Q: The target is a Mut7-C RNAse domain-containing protein from Pseudomonadota.

Target sequence: MRFMCDEMLARLARLLRAAGYDTLLAADGGRDTPMLQQIKAEGRVLVTRDRRLAERAGPSAVLLSQDKTADQAAALAARLPIDWEHAPFTRCVIDNAPLREADEDEVGRMPADARALGGPYRACPSCGRLYWPGSHVKRMARQLHDLARMRPQA

Starting binder sequence: MTKEEQAKLIKEIVEEGLADGASAEIIQMMILDNLDFYGGKPNQKVIADALIEQLSTPEDRELLKEIKESFYNNGYSRYKELIELLDEAL

This is the structural model for those sequences.
């Protein structure tokens, strides 16, 4: 399952990416028609707060009204079979690229405390960001776990 | 989320980020993403006060400045009060 989030849903898009889903984030000020063409061409589910955009995208689009990211995620999971623990931290949360295993040089450039934690150590091949199980990853993983526990069993 | 709960969460995030060697951008993103996830709208004065308290030493001053710059680059008009309070402390 692949997503397109509108620009108002950047935090939700980061959670979907953290769960392992291919999720594009629409650019601020982008035009609707090219975005709708991309959604159709790539078979993406549009997730948006814009009612008119959802109507133009068709019945597969998900219209969200919630303000808090946790409520947005819960509403999305009520409508689609999202597994928030699908493939955690296999995608870059910033640019959506699939992560690869970090090499020895990349691990060596991590802070000493990060190297002491143990792996997995991953790198974004697009932007070069390094991922390790530090506080950021642990807090996002906790959020994903909490969301998975809140969803009714299908 | 009460102001006290927001302050506690922010202080924990900063303390953890310092321990992990996290960049200013990561600390800034963690603050906003976690407050939004659990607590709704961030309170700018609470964020400012918590940052100033946790990053009060001379060694921490450069990190505080970088965190301010991260908020500036990601939403000056939205976070103007926060940025002005951090400027006053710096």
């Amino acid at each position: 399952m692949r997503f397109m989030c509108d620009e108002m849903l950047a935090r939700l898009a980061r959670l979907l990416r953290a769960a392992g889903y291919d999720t594009l984030l629409a650019a601020d000020g982008g035009r609707d028609t090219p975005m709708l063409q991309q959604i159709k061409a790539e078979g993406r589910v549009l997730v948006t707060r814009d009612r008119r955009l959802a109507e133009r995208a068709g019945p597969s689009a998900v219209l969200l009204s919630q303000d808090k990211t946790a409520d947005q995620a819960a509403a999305l999971a009520a409508r689609l079979p999202i597994d928030w623990e699908h493939a955690p931290f296999t995608r870059c949360v910033i640019d959506n690229a699939p992560l690869r295993e970090a090499d020895e040089d990349e691990v060596g450039r991590m802070p000493a405390d990060a190297r002491a934690l143990g792996g997995p150590y991953r790198a974004c091949p697009s932007c070069g960001r390094l991922y390790w199980p530090g506080s950021h990853v642990k807090r996002m993983a906790r959020q994903l776990h909490d969301l998975a526990r809140m969803r009714p069993q299908a | 989320m009460t102001k006290e709960e927001q302050a506690k969460l922010i202080k924990e995030i900063v303390e953890e980020g310092l321990a992990d060697g996290a960049s200013a951008e990561i600390i800034q993103m963690m603050i906003l993403d976690n407050l939004d996830f659990y607590g709704g709208k961030p309170n700018q004065k609470v964020i400012a006060d918590a940052l100033i308290e946790q990053l009060s030493t001379p060694e921490d001053r450069e990190l505080l400045k970088e965190i301010k710059e991260s908020f500036y680059n990601n939403g000056y008009s939205r976070y103007k009060e926060l940025i002005e309070l951090l400027d006053e402390a710096l």

A: All structures and outcomes here are computed, not measured, with each effect drawn from a comparison of predicted interfaces.

Q: What does N34K do to the starting binder?

A: It is predicted to be severely damaging. N34, on the binder's second helix, hydrogen-bonds to the target's Q143, and with lysine there the complex has no reliable modelled arrangement. A longer, positive side chain may be unable to keep that bond and may be repelled by the target's nearby R139. The starting design stays.

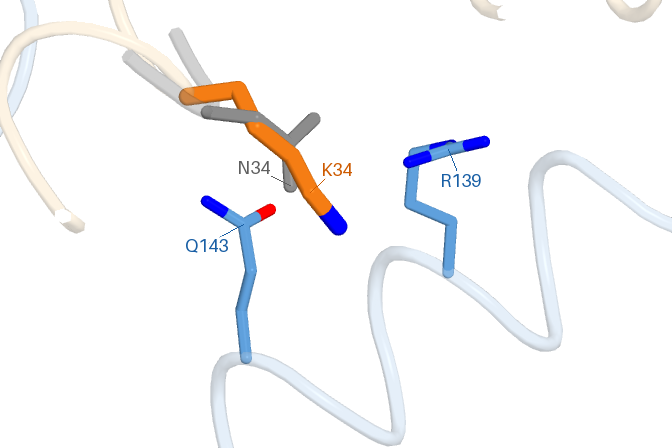
N34K near the target's R139 and Q143, with the old side chain in gray, the new one in orange and target residues in blue. Only one of the repeated predictions is pictured each time, with dashes for its possible hydrogen bonds; the discussion ignores those that don't recur across predictions.

Q: How does F37Y fare?

A: It is computed to be favorable, and the variant becomes the best design so far. F37, also on helix 2, lies against the target's L15, T69, A70, Q143 and L147. Tyrosine keeps this packing except at L147, while the binder's Y38 eases away from Q143. The aromatic ring still suits this largely nonpolar patch, but the contacts do not show why adding a hydroxyl helps.

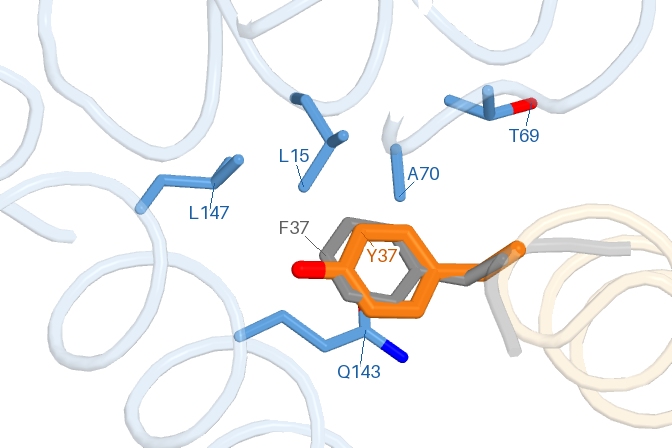
F37Y with the target's L15, T69, A70, Q143 and L147.

Q: What about G17H+M29V?

A: The pair is predicted to be tolerated, with no real gain, so it is not kept. On helix 1, G17 only grazes the target's S135, whereas histidine rests against H136. On helix 2, M29 reaches the target's R14, I94 and H136, and the shorter valine retains only R14. The binder's D20 also trades its hydrogen bonds to S135 for one to the H136 backbone. Gains and losses may cancel, though the two substitutions cannot be judged separately.

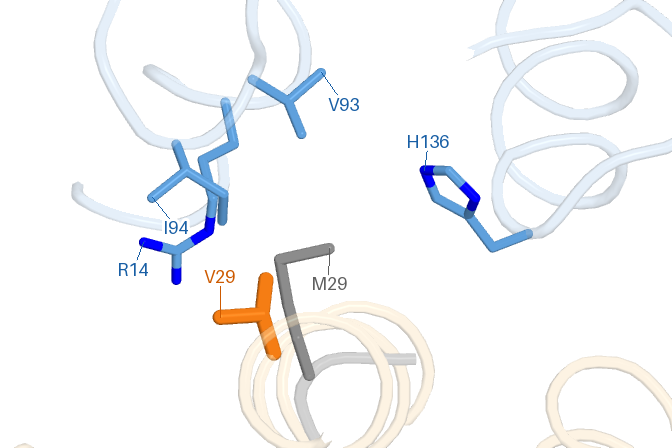
M29V with the target's R14, V93, I94 and H136.

Q: And I26Y?

A: The predicted effect is neutral, and I26 stays. This helix 2 isoleucine leans on the target's H136. Tyrosine adds a hydrogen bond to that histidine and extends to I94 and R129. However, the binder's D20 loses its hydrogen bonds to S135, and its E25 loses a salt bridge to R129. There seems to be room for a ring, at the expense of neighboring interactions.

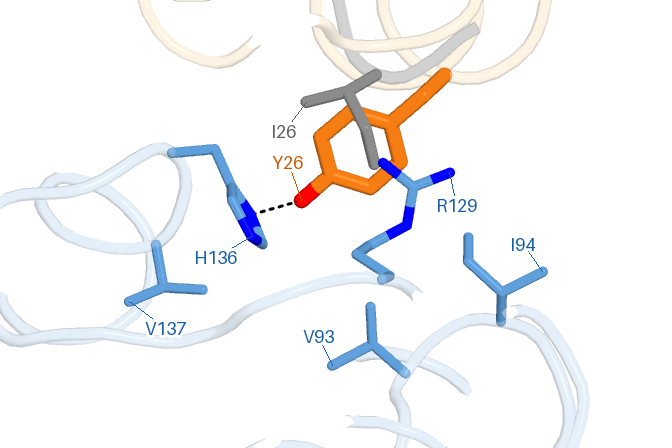
I26Y with the target's V93, I94, R129, H136 and V137.

Q: What happens with Y37I?

A: It is computed to be unfavorable, so tyrosine remains. Isoleucine still meets the target's L15 and Q143 but no longer T69 or A70. The binder shifts on the target, and its D20 lets go of S135. Being hydrophobic is apparently not enough here, since a short, branched side chain cannot span the patch as a ring does.

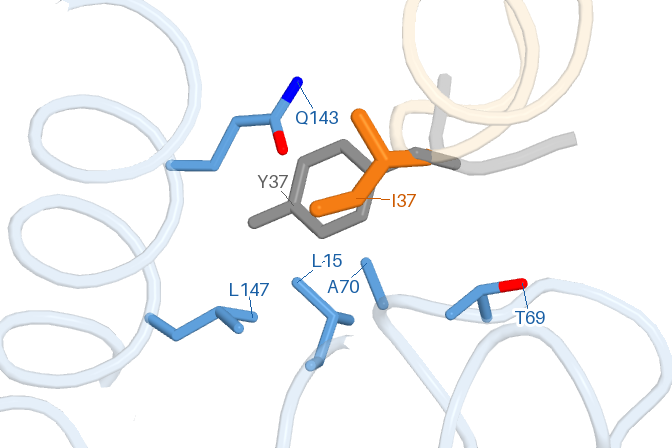
Y37I with the target's L15, T69, A70, Q143 and L147.

Q: How does L32E turn out?

A: It is predicted to be advantageous and joins F37Y in the best design so far. Leucine at this helix 2 position hardly reaches the target's R11. Glutamate lies along R11 and forms salt bridges with both it and R14, although the binder's D33 gives up its own bridge to R11. The gain probably comes from placing a negative charge beside these arginines.

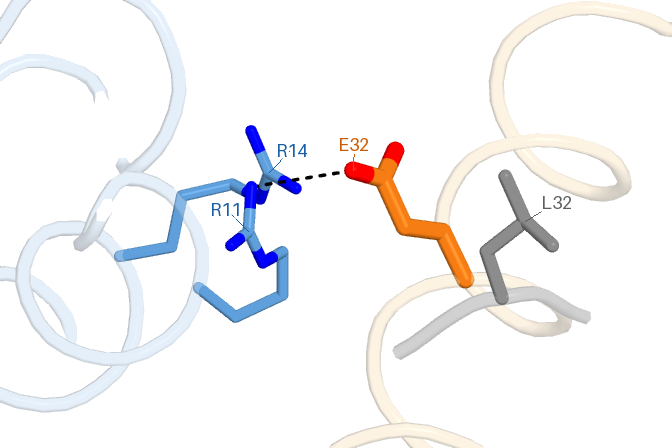
L32E with the target's R11 and R14.

Q: What does G39A do?

A: The predicted effect is positive, and the substitution is carried forward. Glycine and alanine both merely brush the target's K68, so the contacts offer no explanation. Alanine favors helical structure more than glycine does and may steady this end of helix 2.

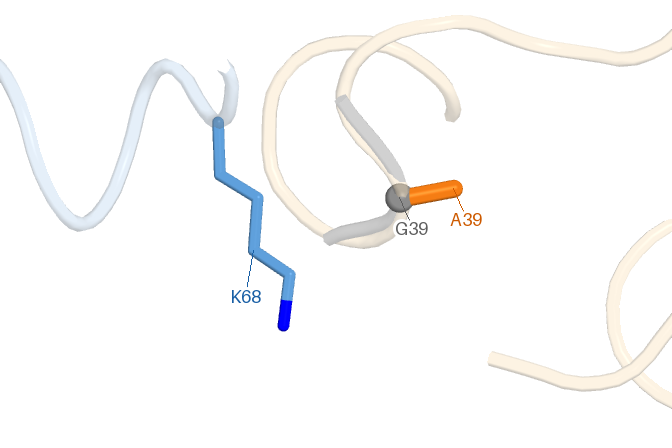
G39A with the target's K68.

Q: What about E32D?

A: It is predicted to be tolerated but no better, so glutamate stays. Aspartate preserves the packing against the target's R11 and the salt bridges to R11 and R14, while the binder's D36 picks up a hydrogen bond to T69. Charge appears to matter more than length at this position.

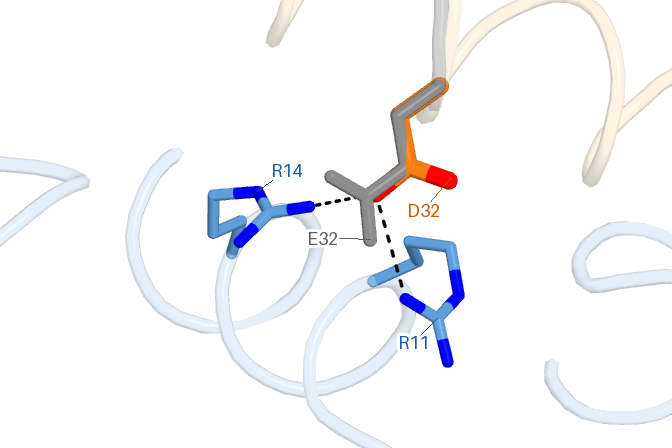
E32D with the target's R11 and R14.

Q: How does I13W fare?

A: The predicted effect is negative, and the variant is dropped. I13, on helix 1, sits against the target's R139. Tryptophan does too, but the binder's E12 loses its salt bridge to R139, E16 comes off S135, and M29 comes off R14. The bulky ring may be pushing its neighbors out of place.

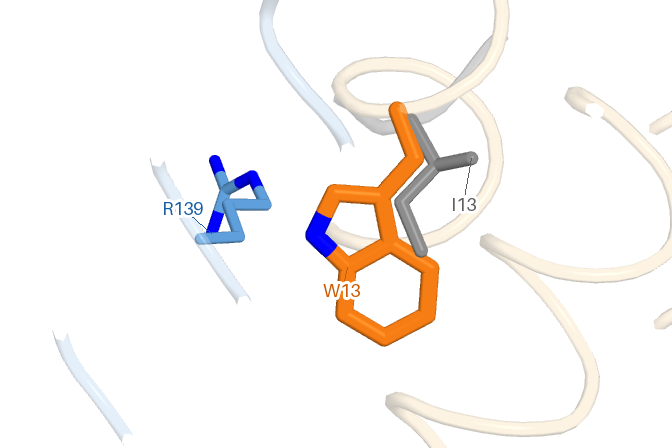
I13W with the target's R139.

Q: And Y37R?

A: It is computed to be strongly unfavorable and is not kept. Tyrosine covers the target's L15, T69, A70 and Q143, and its backbone hydrogen-bonds to that of A70. With arginine, the prediction finds no dependable placement for the binder. Putting a flexible, charged side chain into this mostly nonpolar site is likely costly.

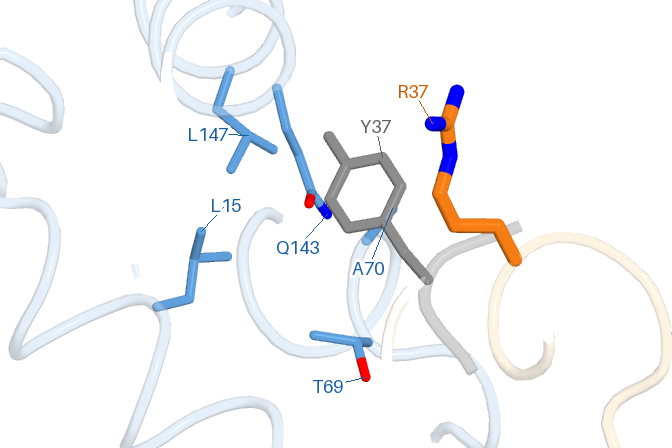
Y37R with the target's L15, T69, A70, Q143 and L147.

Q: What happens with Y38S?

A: It is predicted to be highly damaging, so Y38 remains. This helix 2 tyrosine makes only glancing contact with the target's K68 and Q143, yet serine leaves the modelled binding arrangement uncertain. Such light contact does not account for so large an effect. The ring might instead support the binder's own fold.

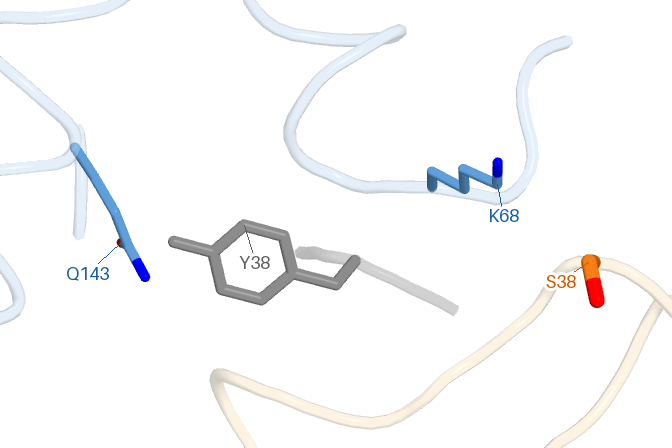
Y38S with the target's K68 and Q143, the variant laid onto the earlier design's pose.

Q: How does I13T+R78K turn out?

A: The predicted effect is strongly negative, and neither substitution is kept. Where I13 packs against the target's R139, threonine makes no consistent contact. On helix 5, lysine leaves a positive charge near the target's R11, just as R78 does. The binder's N34 also loses its hydrogen bond to Q143. Lost packing at position 13 is a plausible cause, but neither substitution appears alone, so the blame cannot be assigned.

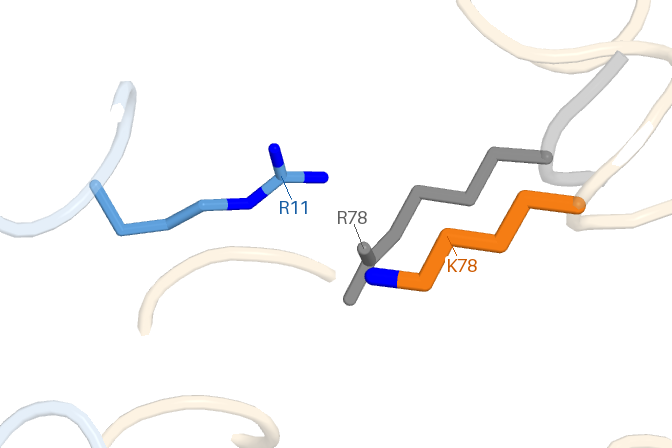
R78K with the target's R11.

Q: What does E32Y do?

A: It is computed to be unfavorable, and E32 stays. Tyrosine packs against the target's R11 and hydrogen-bonds to it, but the salt bridges to R11 and R14 disappear. With both acids doing better here than leucine or tyrosine, negative charge looks like the useful feature.

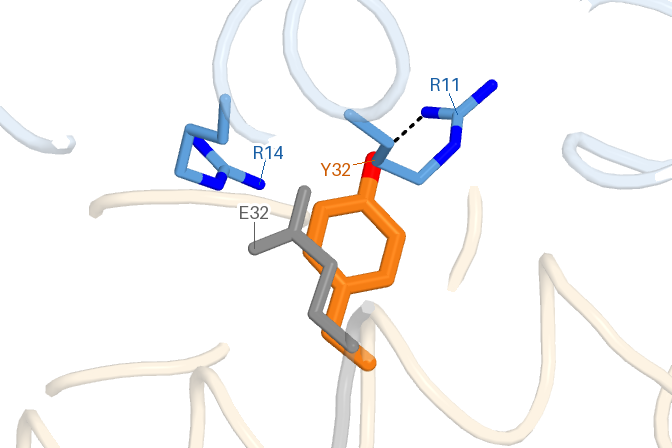
E32Y with the target's R11 and R14.

Q: What about D36G?

A: The predicted effect is neutral, so the best design so far is unchanged. D36, on helix 2, packs against the target's R11 and forms a salt bridge with it. Glycine loses both but keeps the backbone hydrogen bond to T69. The binder's E32 also loses its bridge to R11, while its R78 no longer sits near that arginine. Relief of this repulsion may offset the losses.

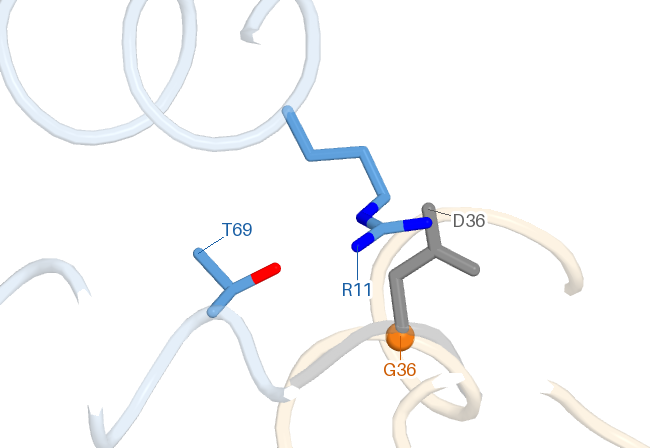
D36G with the target's R11 and T69.

Q: How does A22E+E25R fare?

A: The pair is predicted to be advantageous and is kept. A22, in the loop before helix 2, has no consistent contact, whereas glutamate forms a salt bridge with the target's R129 and rests against W132. E25, on helix 2, previously bridged to R129, and its arginine replacement lies near the similarly charged R14. The binder's I26 also gains packing against R129. The new loop contacts may outweigh the repulsion, but the benefit can only be credited to the pair.

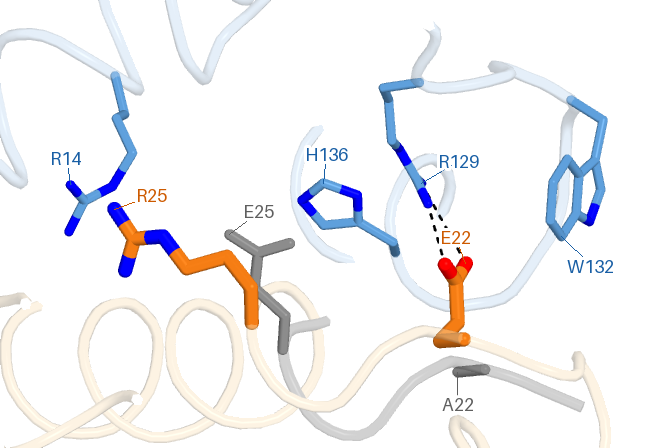
A22E+E25R with the target's R14, R129, W132 and H136.

Q: Which design is best overall?

A: The one carrying A22E+E25R+L32E+F37Y+G39A. It is predicted to be far better than the starting design, and its interface is modelled with confidence.

Final binder sequence: MTKEEQAKLIKEIVEEGLADGESARIIQMMIEDNLDYYAGKPNQKVIADALIEQLSTPEDRELLKEIKESFYNNGYSRYKELIELLDEAL

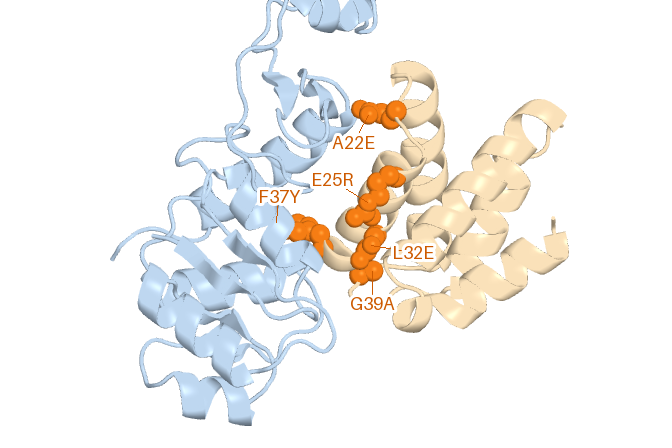
The whole final complex, with the target in pale blue, the binder in pale orange and side chains that differ from the start as orange spheres.

Q: What does this target want from a binder?

A: The predictions favor a helix 2 that combines aromatic packing with negative charge. Binder position 37 does best with a ring, tyrosine ahead of phenylalanine, against the target's L15, T69, A70, Q143 and L147. Position 32 favors either acid, facing R11 and R14 alongside D33, while the side chain at 36 appears dispensable. The predictions also favor keeping N34 for its hydrogen bond to Q143, tyrosine at 38, and alanine over glycine at 39.

Elsewhere on the binder, the favored design has a medium-sized hydrophobic residue, I13, against the target's R139, with the acids E12 and E16 pairing with that arginine. D20 hydrogen-bonds to S135, and I26, M29 and M30 cover the surface around H136 and I94. An acid at 22 reaches R129, though its benefit is seen only together with E25R.

The predictions argue against lysine at 34, arginine or isoleucine at 37, serine at 38, uncharged residues at 32, tryptophan at 13 and the I13T+R78K pair. They also give no advantage to larger side chains whose new contacts displace existing ones.